Biochemist: The site on this Peptidase S24/S26A/S26B/S26C domain-containing protein mixes greasy side chains with polar and charged ones. How does a 63-residue minibinder cover the first kind without stranding the second?

The target is: MSDFAERLQLAIKQAGSNPSKVAEAVNVTAQATQKWKKGQISVDTLTNVIKEIGVDANWLLLGEQANQNQVNNQHGYIGGSVSQSVVNNYASQLTGDDDWLTIINNDMFPAFAIGDCVRIDAKKEAQAGNYVYVDCEGKKMLRKYRPKGFDEHGTPYTHLVAENDDYPVIDSRHQAFTVLGVAVEHKRKLV

The starting binder is: SMFMIQVLQRAAQRIEPGDRAVAERLIRKAQRARTAEQQTYYLAKAIDHLLEVGAEMARRRQQ

Folding the sequences together gives this model.
Amino acid sequence: MSDFAERLQLAIKQAGSNPSKVAEAVNVTAQATQKWKKGQISVDTLTNVIKEIGVDANWLLLGEQANQNQVNNQHGYIGGSVSQSVVNNYASQLTGDDDWLTIINNDMFPAFAIGDCVRIDAKKEAQAGNYVYVDCEGKKMLRKYRPKGFDEHGTPYTHLVAENDDYPVIDSRHQAFTVLGVAVEHKRKLV
Amino acid sequence: SMFMIQVLQRAAQRIEPGDRAVAERLIRKAQRARTAEQQTYYLAKAIDHLLEVGAEMARRRQQ
Repeated sequence: MSDFAERLQLAIKQAGSNPSKVAEAVNVTAQATQKWKKGQISVDTLTNVIKEIGVDANWLLLGEQANQNQVNNQHGYIGGSVSQSVVNNYASQLTGDDDWLTIINNDMFPAFAIGDCVRIDAKKEAQAGNYVYVDCEGKKMLRKYRPKGFDEHGTPYTHLVAENDDYPVIDSRHQAFTVLGVAVEHKRKLV
Repeated sequence: SMFMIQVLQRAAQRIEPGDRAVAERLIRKAQRARTAEQQTYYLAKAIDHLLEVGAEMARRRQQ
């Protein structure tokens, strides 16, 4: 249960950014970001923000569930033992337990549905087939880790693969990324 | 813009028919607007409607 303003703030954080960086990228003032915290944002600015951070607009506008005919994973985010959006947005609650992510876009569907929570272990070494949380050119995302072999210089290279086939494979030879941790737990509230 | 119109059209397909009809009417008005100001007005109204629908859907789940 999160309102639009909270979902917008979460989307910015999960993209590896902050309101000031996003404001600069979409050419608006820092004063505008204070209005975003209240859910006040112009149509043109919202358009550019969605494009900039790559958030699923359906989730941003409608929340976890858009209609009754959704795939079963869309119904997993309701109030329960953990209120992921509220917990993730509270600074005091994010310190020692900041290793939980809320899934906010469709790039890992169907393995991870919007509203699911995933715990990231920053100390675990990634292995083939793990899901990894990565920073790729300033954007943070969850991907499947697939080491592929060695390039012509003997340097190992890796593919990052989204579960959603509509998203391109990221190849370490062409795009730099840093593995921030390995996904080790997956929570979904069914009711 | 065409991007936001497509976004709103996709979101409208994910809500109940009564609410969808309102969203689609506002989107059509935005598509047919003769000025940028008029288009922005109808896009804003469609966005506000979808946000309200999403909030209502969330309230129903808490019951």

Structural biologist: We can ask that of each candidate, comparing it with the parent, the best design so far. All structures and binding effects here are computed, not measured.

Biochemist: Binder Lys45, in helix 3, has no steady target contact. Before I order Lys45Gln, does it hurt binding?

Structural biologist: No, it's predicted to be essentially neutral. The pose shifts, but glutamine finds no steady partner either. The parent stays.

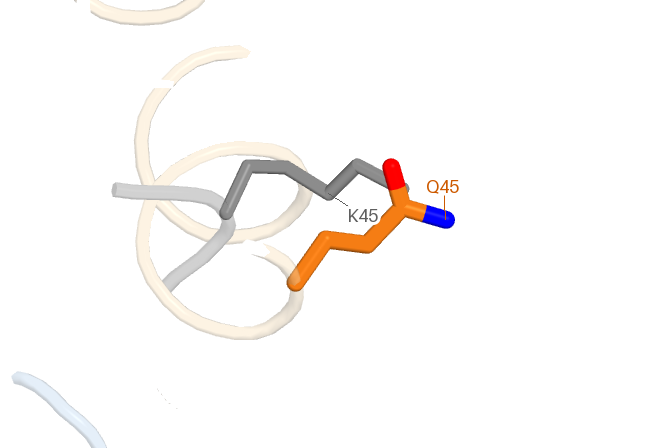
Lys45Gln, with no target residue close enough to draw; close-ups show old side chains gray, new ones orange and target residues blue. Each close-up shows one of several predicted models, with close polar atoms joined by dashes; only those that persist from model to model count as bonds in the text.

Biochemist: Met4, in helix 1, rests on target Leu46 and Thr47. Would Met4Asn give me a better binder?

Structural biologist: No, a worse one is predicted, with no reliable placement on the target. A short, polar amide probably cannot replace methionine's nonpolar reach.

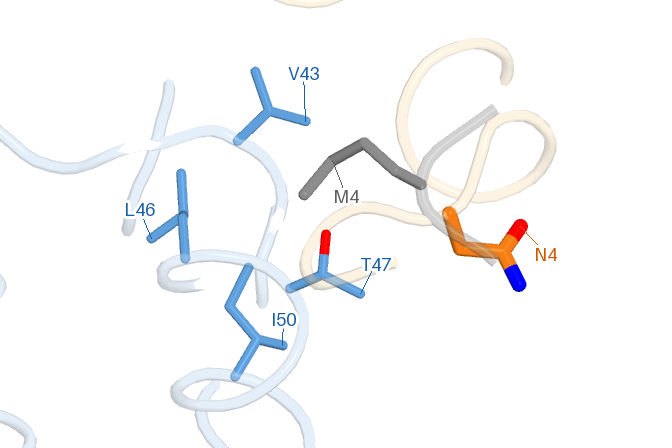
Met4Asn beside target Val43, Leu46, Thr47 and Ile50.

Biochemist: In helix 3, Thr40 touches target Val43, while Tyr41 has no steady contact. What does Thr40Asn+Tyr41Phe do?

Structural biologist: It strengthens predicted binding and becomes the parent. Asn40 keeps target Val43 and adds a hydrogen bond to target Asp44, while Phe41 stays unengaged. The pose shifts, and binder Ile47 leaves Val43. The new bond is a plausible cause, but the mutations came together.

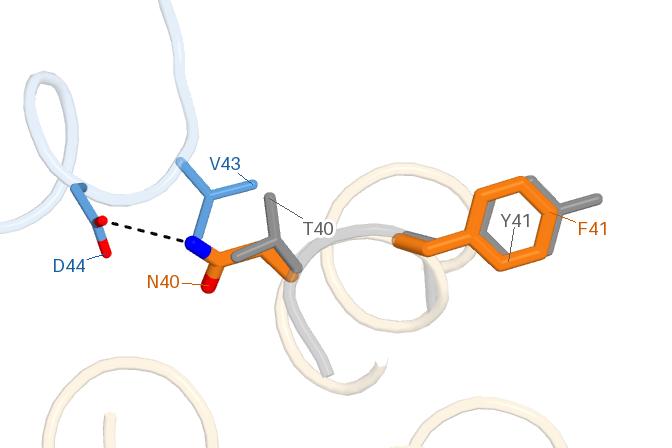
Thr40Asn+Tyr41Phe near target Val43 and Asp44.

Biochemist: Glu24 and Gln31, in helix 2, make no lasting target contact. Is Glu24Ala+Gln31Leu stronger or weaker?

Structural biologist: Neither; it's predicted to be about equal, so the parent stands. Neither replacement engages the target, which presumably leaves the added hydrophobicity nothing to do.

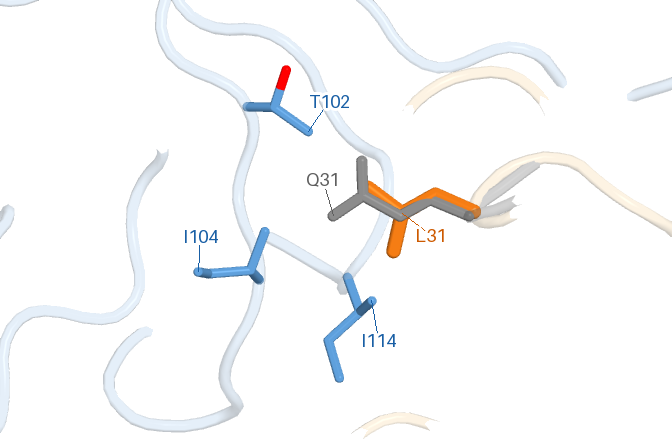
Gln31Leu with target Thr102, Ile104 and Ile114.

Biochemist: Gln6, in helix 1, has no regular partner, and Leu50, in helix 3, lies against target Leu62. With Gln6Leu+Leu50Ser, should we expect improvement?

Structural biologist: No, expect a steep decline, with no dependable pose. Small, polar serine may strip away nonpolar packing at position 50, though Leu6 could share the blame.

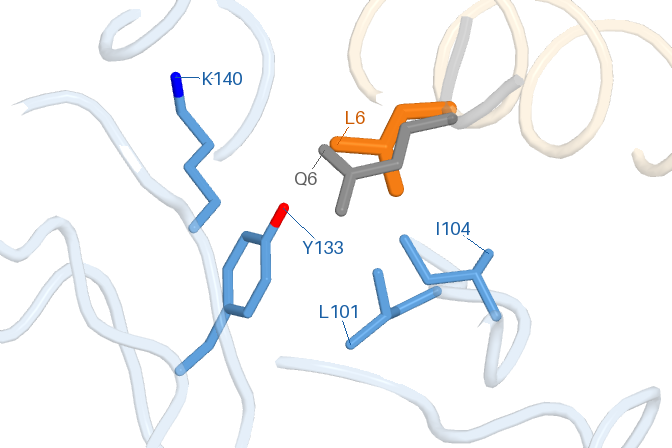
Gln6Leu with target Leu101, Ile104, Tyr133 and Lys140.

Biochemist: Gly54, in helix 3, only grazes target Leu62. Does Gly54Asn hurt binding?

Structural biologist: Yes, predicted binding suffers. Asn54 settles against target Leu62, but the pose moves and binder Leu50 loses that contact. Trading a leucine for an amide on a greasy surface looks a poor exchange.

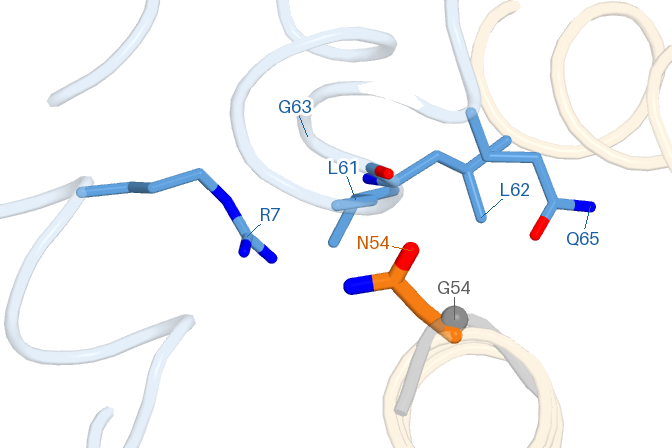
Gly54Asn near target Leu61, Leu62, Gly63 and Gln65.

Biochemist: Phe3, in helix 1, covers target Thr47, Ile50 and Lys51, and binder Leu50 meets target Leu62. Would Phe3Met+Leu50Ile be a better binder?

Structural biologist: No, it's modelled as worse. Met3 keeps target Ile50 and Lys51 but loses Thr47, and the binder's new Ile50 still meets target Leu62. In the shifted pose, binder Arg14 gains target Leu62 and binder Ile47 regains target Val43. Losing the broad ring may outweigh those gains, but neither mutation is isolated.

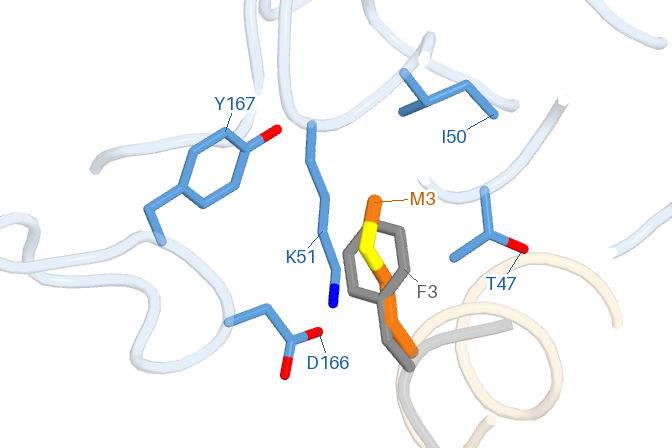
Phe3Met beside target Thr47, Ile50 and Lys51.

Biochemist: Back to Met4, on target Leu46 and Thr47. What does Met4Phe do?

Structural biologist: It sharply weakens predicted binding, and no convincing pose emerges. Taken with asparagine, this suggests the spot needs a nonpolar chain that is also slim and flexible.

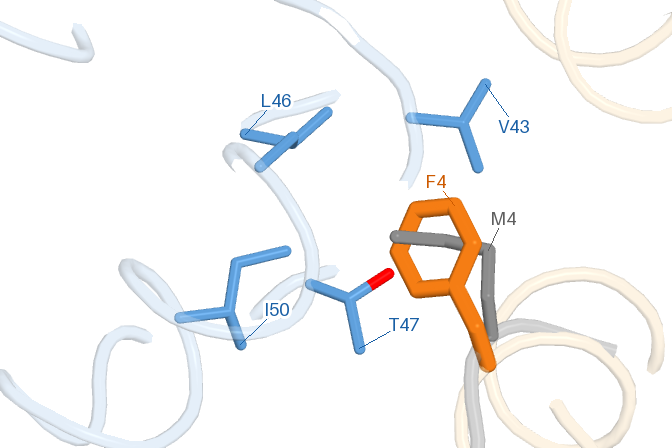
Met4Phe beside target Val43, Leu46, Thr47 and Ile50.

Biochemist: Glu24 has no steady partner, and Leu50 contacts target Leu62. Is Glu24Phe+Leu50Tyr stronger or weaker?

Structural biologist: About equal in the predictions, so we keep the parent. Phe24 stays unengaged, and Tyr50 holds target Leu62 in an adjusted pose. A ring can apparently supply the nonpolar surface there.

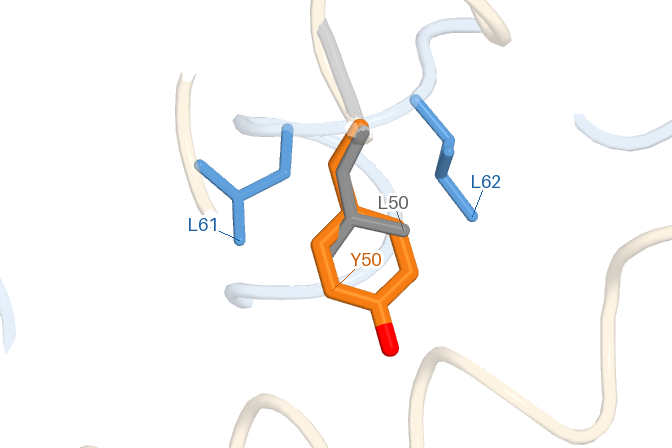
Leu50Tyr with target Leu61 and Leu62.

Biochemist: Phe3 spans target Thr47, Ile50 and Lys51, while Leu51, in helix 3, sits on target Phe4 and Leu61. Should Phe3Val+Leu51Ala improve things?

Structural biologist: No, expect a large decline, and the binder can't be placed with confidence. Both mutations shrink hydrophobic contact residues, probably leaving gaps, though I can't divide the cost between them.

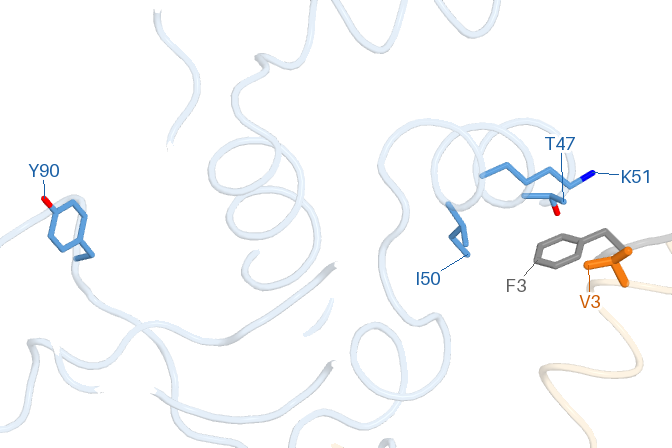
Phe3Val with target Thr47, Ile50, Lys51 and Tyr90.

Biochemist: The parent's Asn40 touches target Val43 and hydrogen-bonds to target Asp44. Does Asn40Tyr hurt?

Structural biologist: Yes, predicted binding suffers badly. Tyr40 keeps Val43 but loses the Asp44 bond, and binder Ile47 returns to Val43 as the pose shifts. That supports a role for the hydrogen bond, although tyrosine's bulk may also matter.

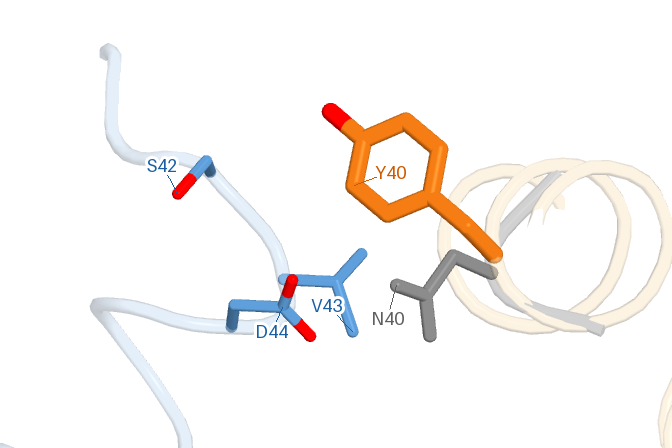
Asn40Tyr beside target Ser42, Val43 and Asp44.

Biochemist: Take Phe3 again, on target Thr47, Ile50 and Lys51. Would Phe3Trp give me a better binder?

Structural biologist: No, an equivalent one is predicted, and phenylalanine stays. Trp3 covers the same residues in a shifted pose. Either aromatic seems broad enough, including for the hydrocarbon stem of that lysine.

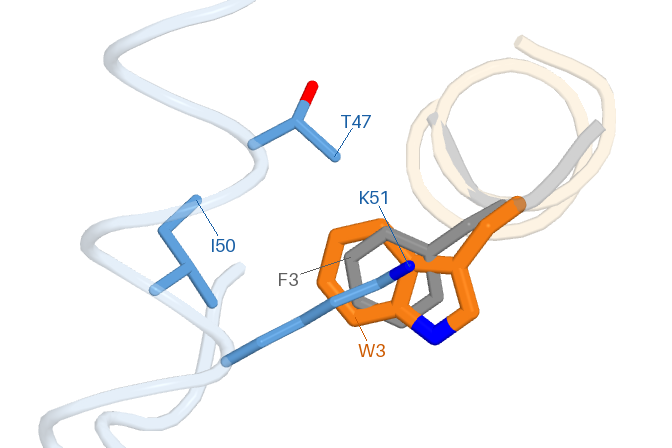
Phe3Trp against target Thr47, Ile50 and Lys51.

Biochemist: Gly54 just brushes target Leu62. What does Gly54Tyr do?

Structural biologist: It greatly weakens computed binding, leaving no trustworthy pose. Asparagine cost something and the larger tyrosine costs more, so I infer that the helix needs to approach closely here.

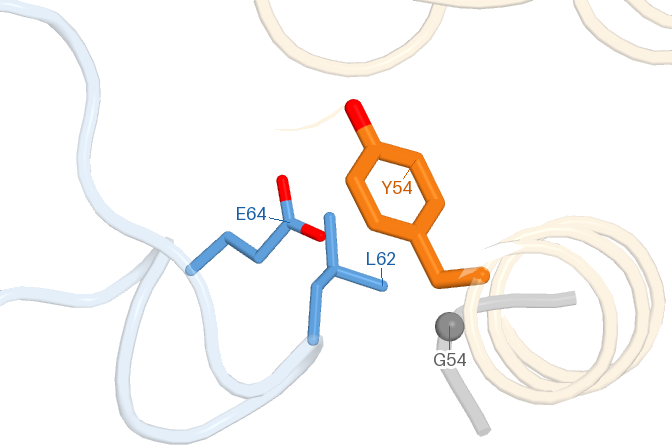
Gly54Tyr near target Leu62 and Glu64.

Biochemist: Ala11, in helix 1, makes a backbone hydrogen bond with target Asn58. Is Ala11Val stronger or weaker?

Structural biologist: Stronger, by prediction, and it becomes the parent. The pose shifts, and in place of that bond Val11 nestles against target Ala57, Asn58, Leu61 and Leu62. Its branched side chain likely fills a mostly nonpolar hollow that alanine left open.

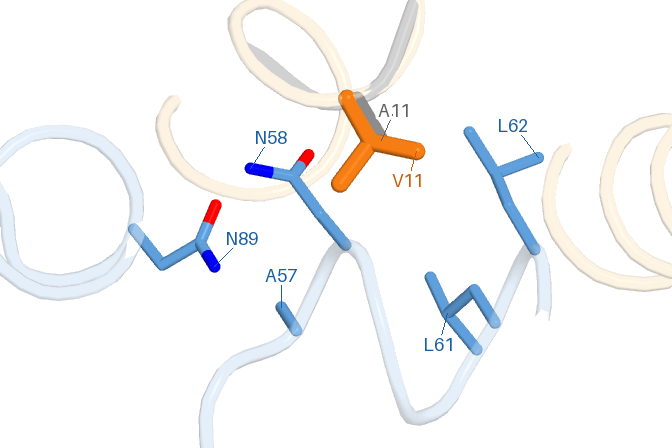
Ala11Val among target Ala57, Asn58, Leu61 and Leu62.

Biochemist: Ile15, in the loop after helix 1, leans on target Leu62. Should Ile15Val improve the binder?

Structural biologist: No, expect no meaningful change, so isoleucine stays. The pose adjusts and valine still reaches Leu62, suggesting the extra carbon contributes little.

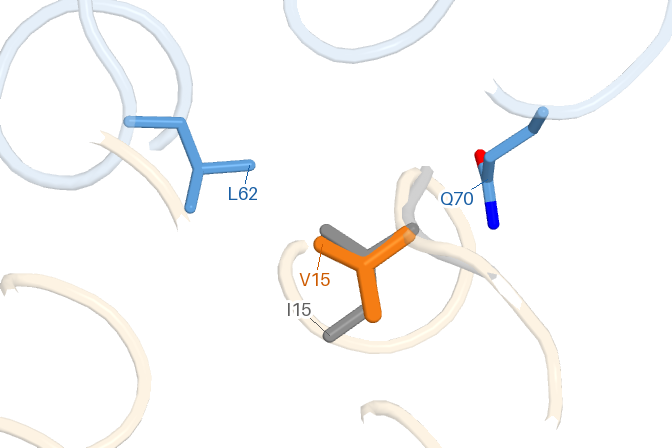
Ile15Val with target Leu62 and Gln70.

Biochemist: Arg10, in helix 1, makes only glancing contact with target Asn58. Does Arg10Asn hurt?

Structural biologist: No, it's predicted to help, and we carry it forward. Asn10 hydrogen-bonds to target Asn58, and the shifted pose brings binder Arg14 against target Ala66. A short amide probably meets its partner more readily than a long, mobile arginine.

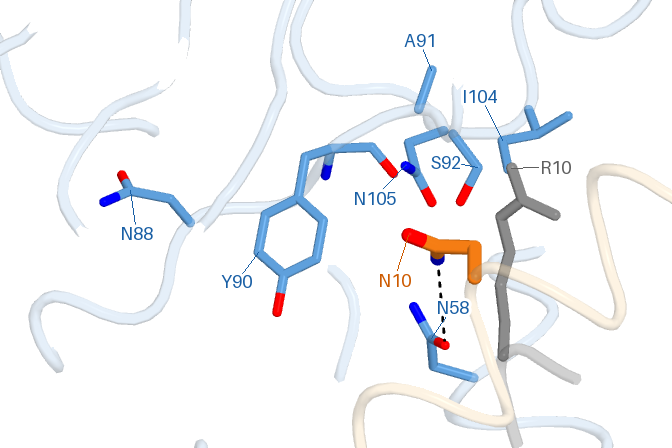
Arg10Asn with target Asn58, Asn88, Ile104 and Asn105.

Biochemist: Arg14, in helix 1, lies against target Asn58 and Ala66, hydrogen-bonding to the former and to the latter's backbone. Arg61, in helix 3, forms a salt bridge with target Glu64. Would Arg14His+Arg61Ser be a better binder?

Structural biologist: No, it's computed to be equivalent, so the parent remains. The pose shifts, and His14 keeps both interactions with target Asn58 but loses Ala66. Ser61 touches target Gln65 and makes no salt bridge. Perhaps the lost interactions are exposed to water and worth little, but the contacts don't settle it.

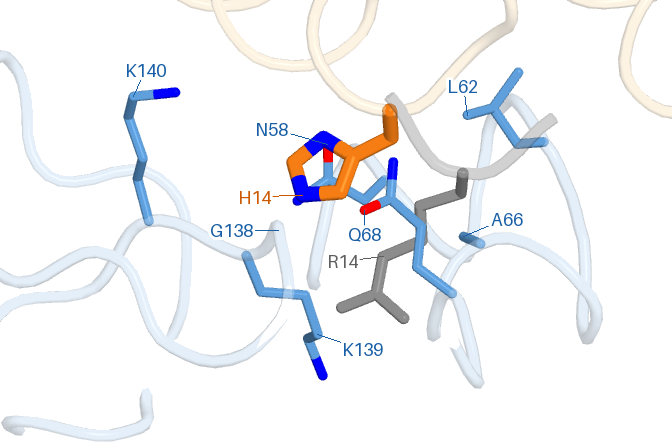
Arg14His near target Asn58, Leu62 and Ala66.

Biochemist: Which design comes out best overall?

Structural biologist: The one carrying Arg10Asn+Ala11Val+Thr40Asn+Tyr41Phe. It is predicted to bind far better than the start, with a confidently modelled interface.

Its sequence is: SMFMIQVLQNVAQRIEPGDRAVAERLIRKAQRARTAEQQNFYLAKAIDHLLEVGAEMARRRQQ

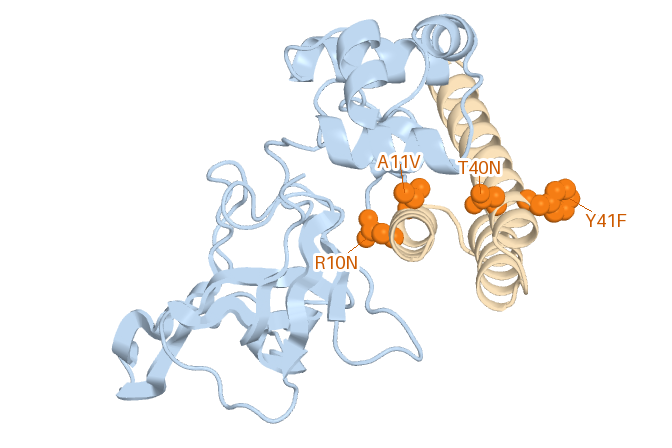
The final complex, with the target pale blue, the binder pale orange and side chains that differ from the start as orange spheres.

Biochemist: So what does this target want from a binder?

Structural biologist: The predictions favor closely fitted nonpolar side chains on helices 1 and 3. Position 3 suits an aromatic: the final Phe3 covers target Thr47, Ile50, Lys51, Thr102 and Ile104. Position 4 suits flexible methionine on target Leu46 and Thr47, and position 11 suits valine beside target Ala57, Leu61 and Leu62, with isoleucine or valine at 15. Binder Leu51 meets target Phe4 and Leu61, though it was only changed in a pair. Binder Val7 and Leu43, untested, rest on target Ile104 and Val43 respectively.

They also favor short hydrogen-bonding partners: Asn10 for target Asn58, and Asn40 for target Asp44. Arginines 14 and 61 appear replaceable, at least together, and the changes at 24, 31 and 45 brought nothing notable.

They argue against asparagine or phenylalanine at 4, tyrosine at 40, and added bulk at Gly54. Less certainly, since the evidence comes from paired mutations, they disfavor shrinking positions 3 and 51 or putting a small polar residue at 50.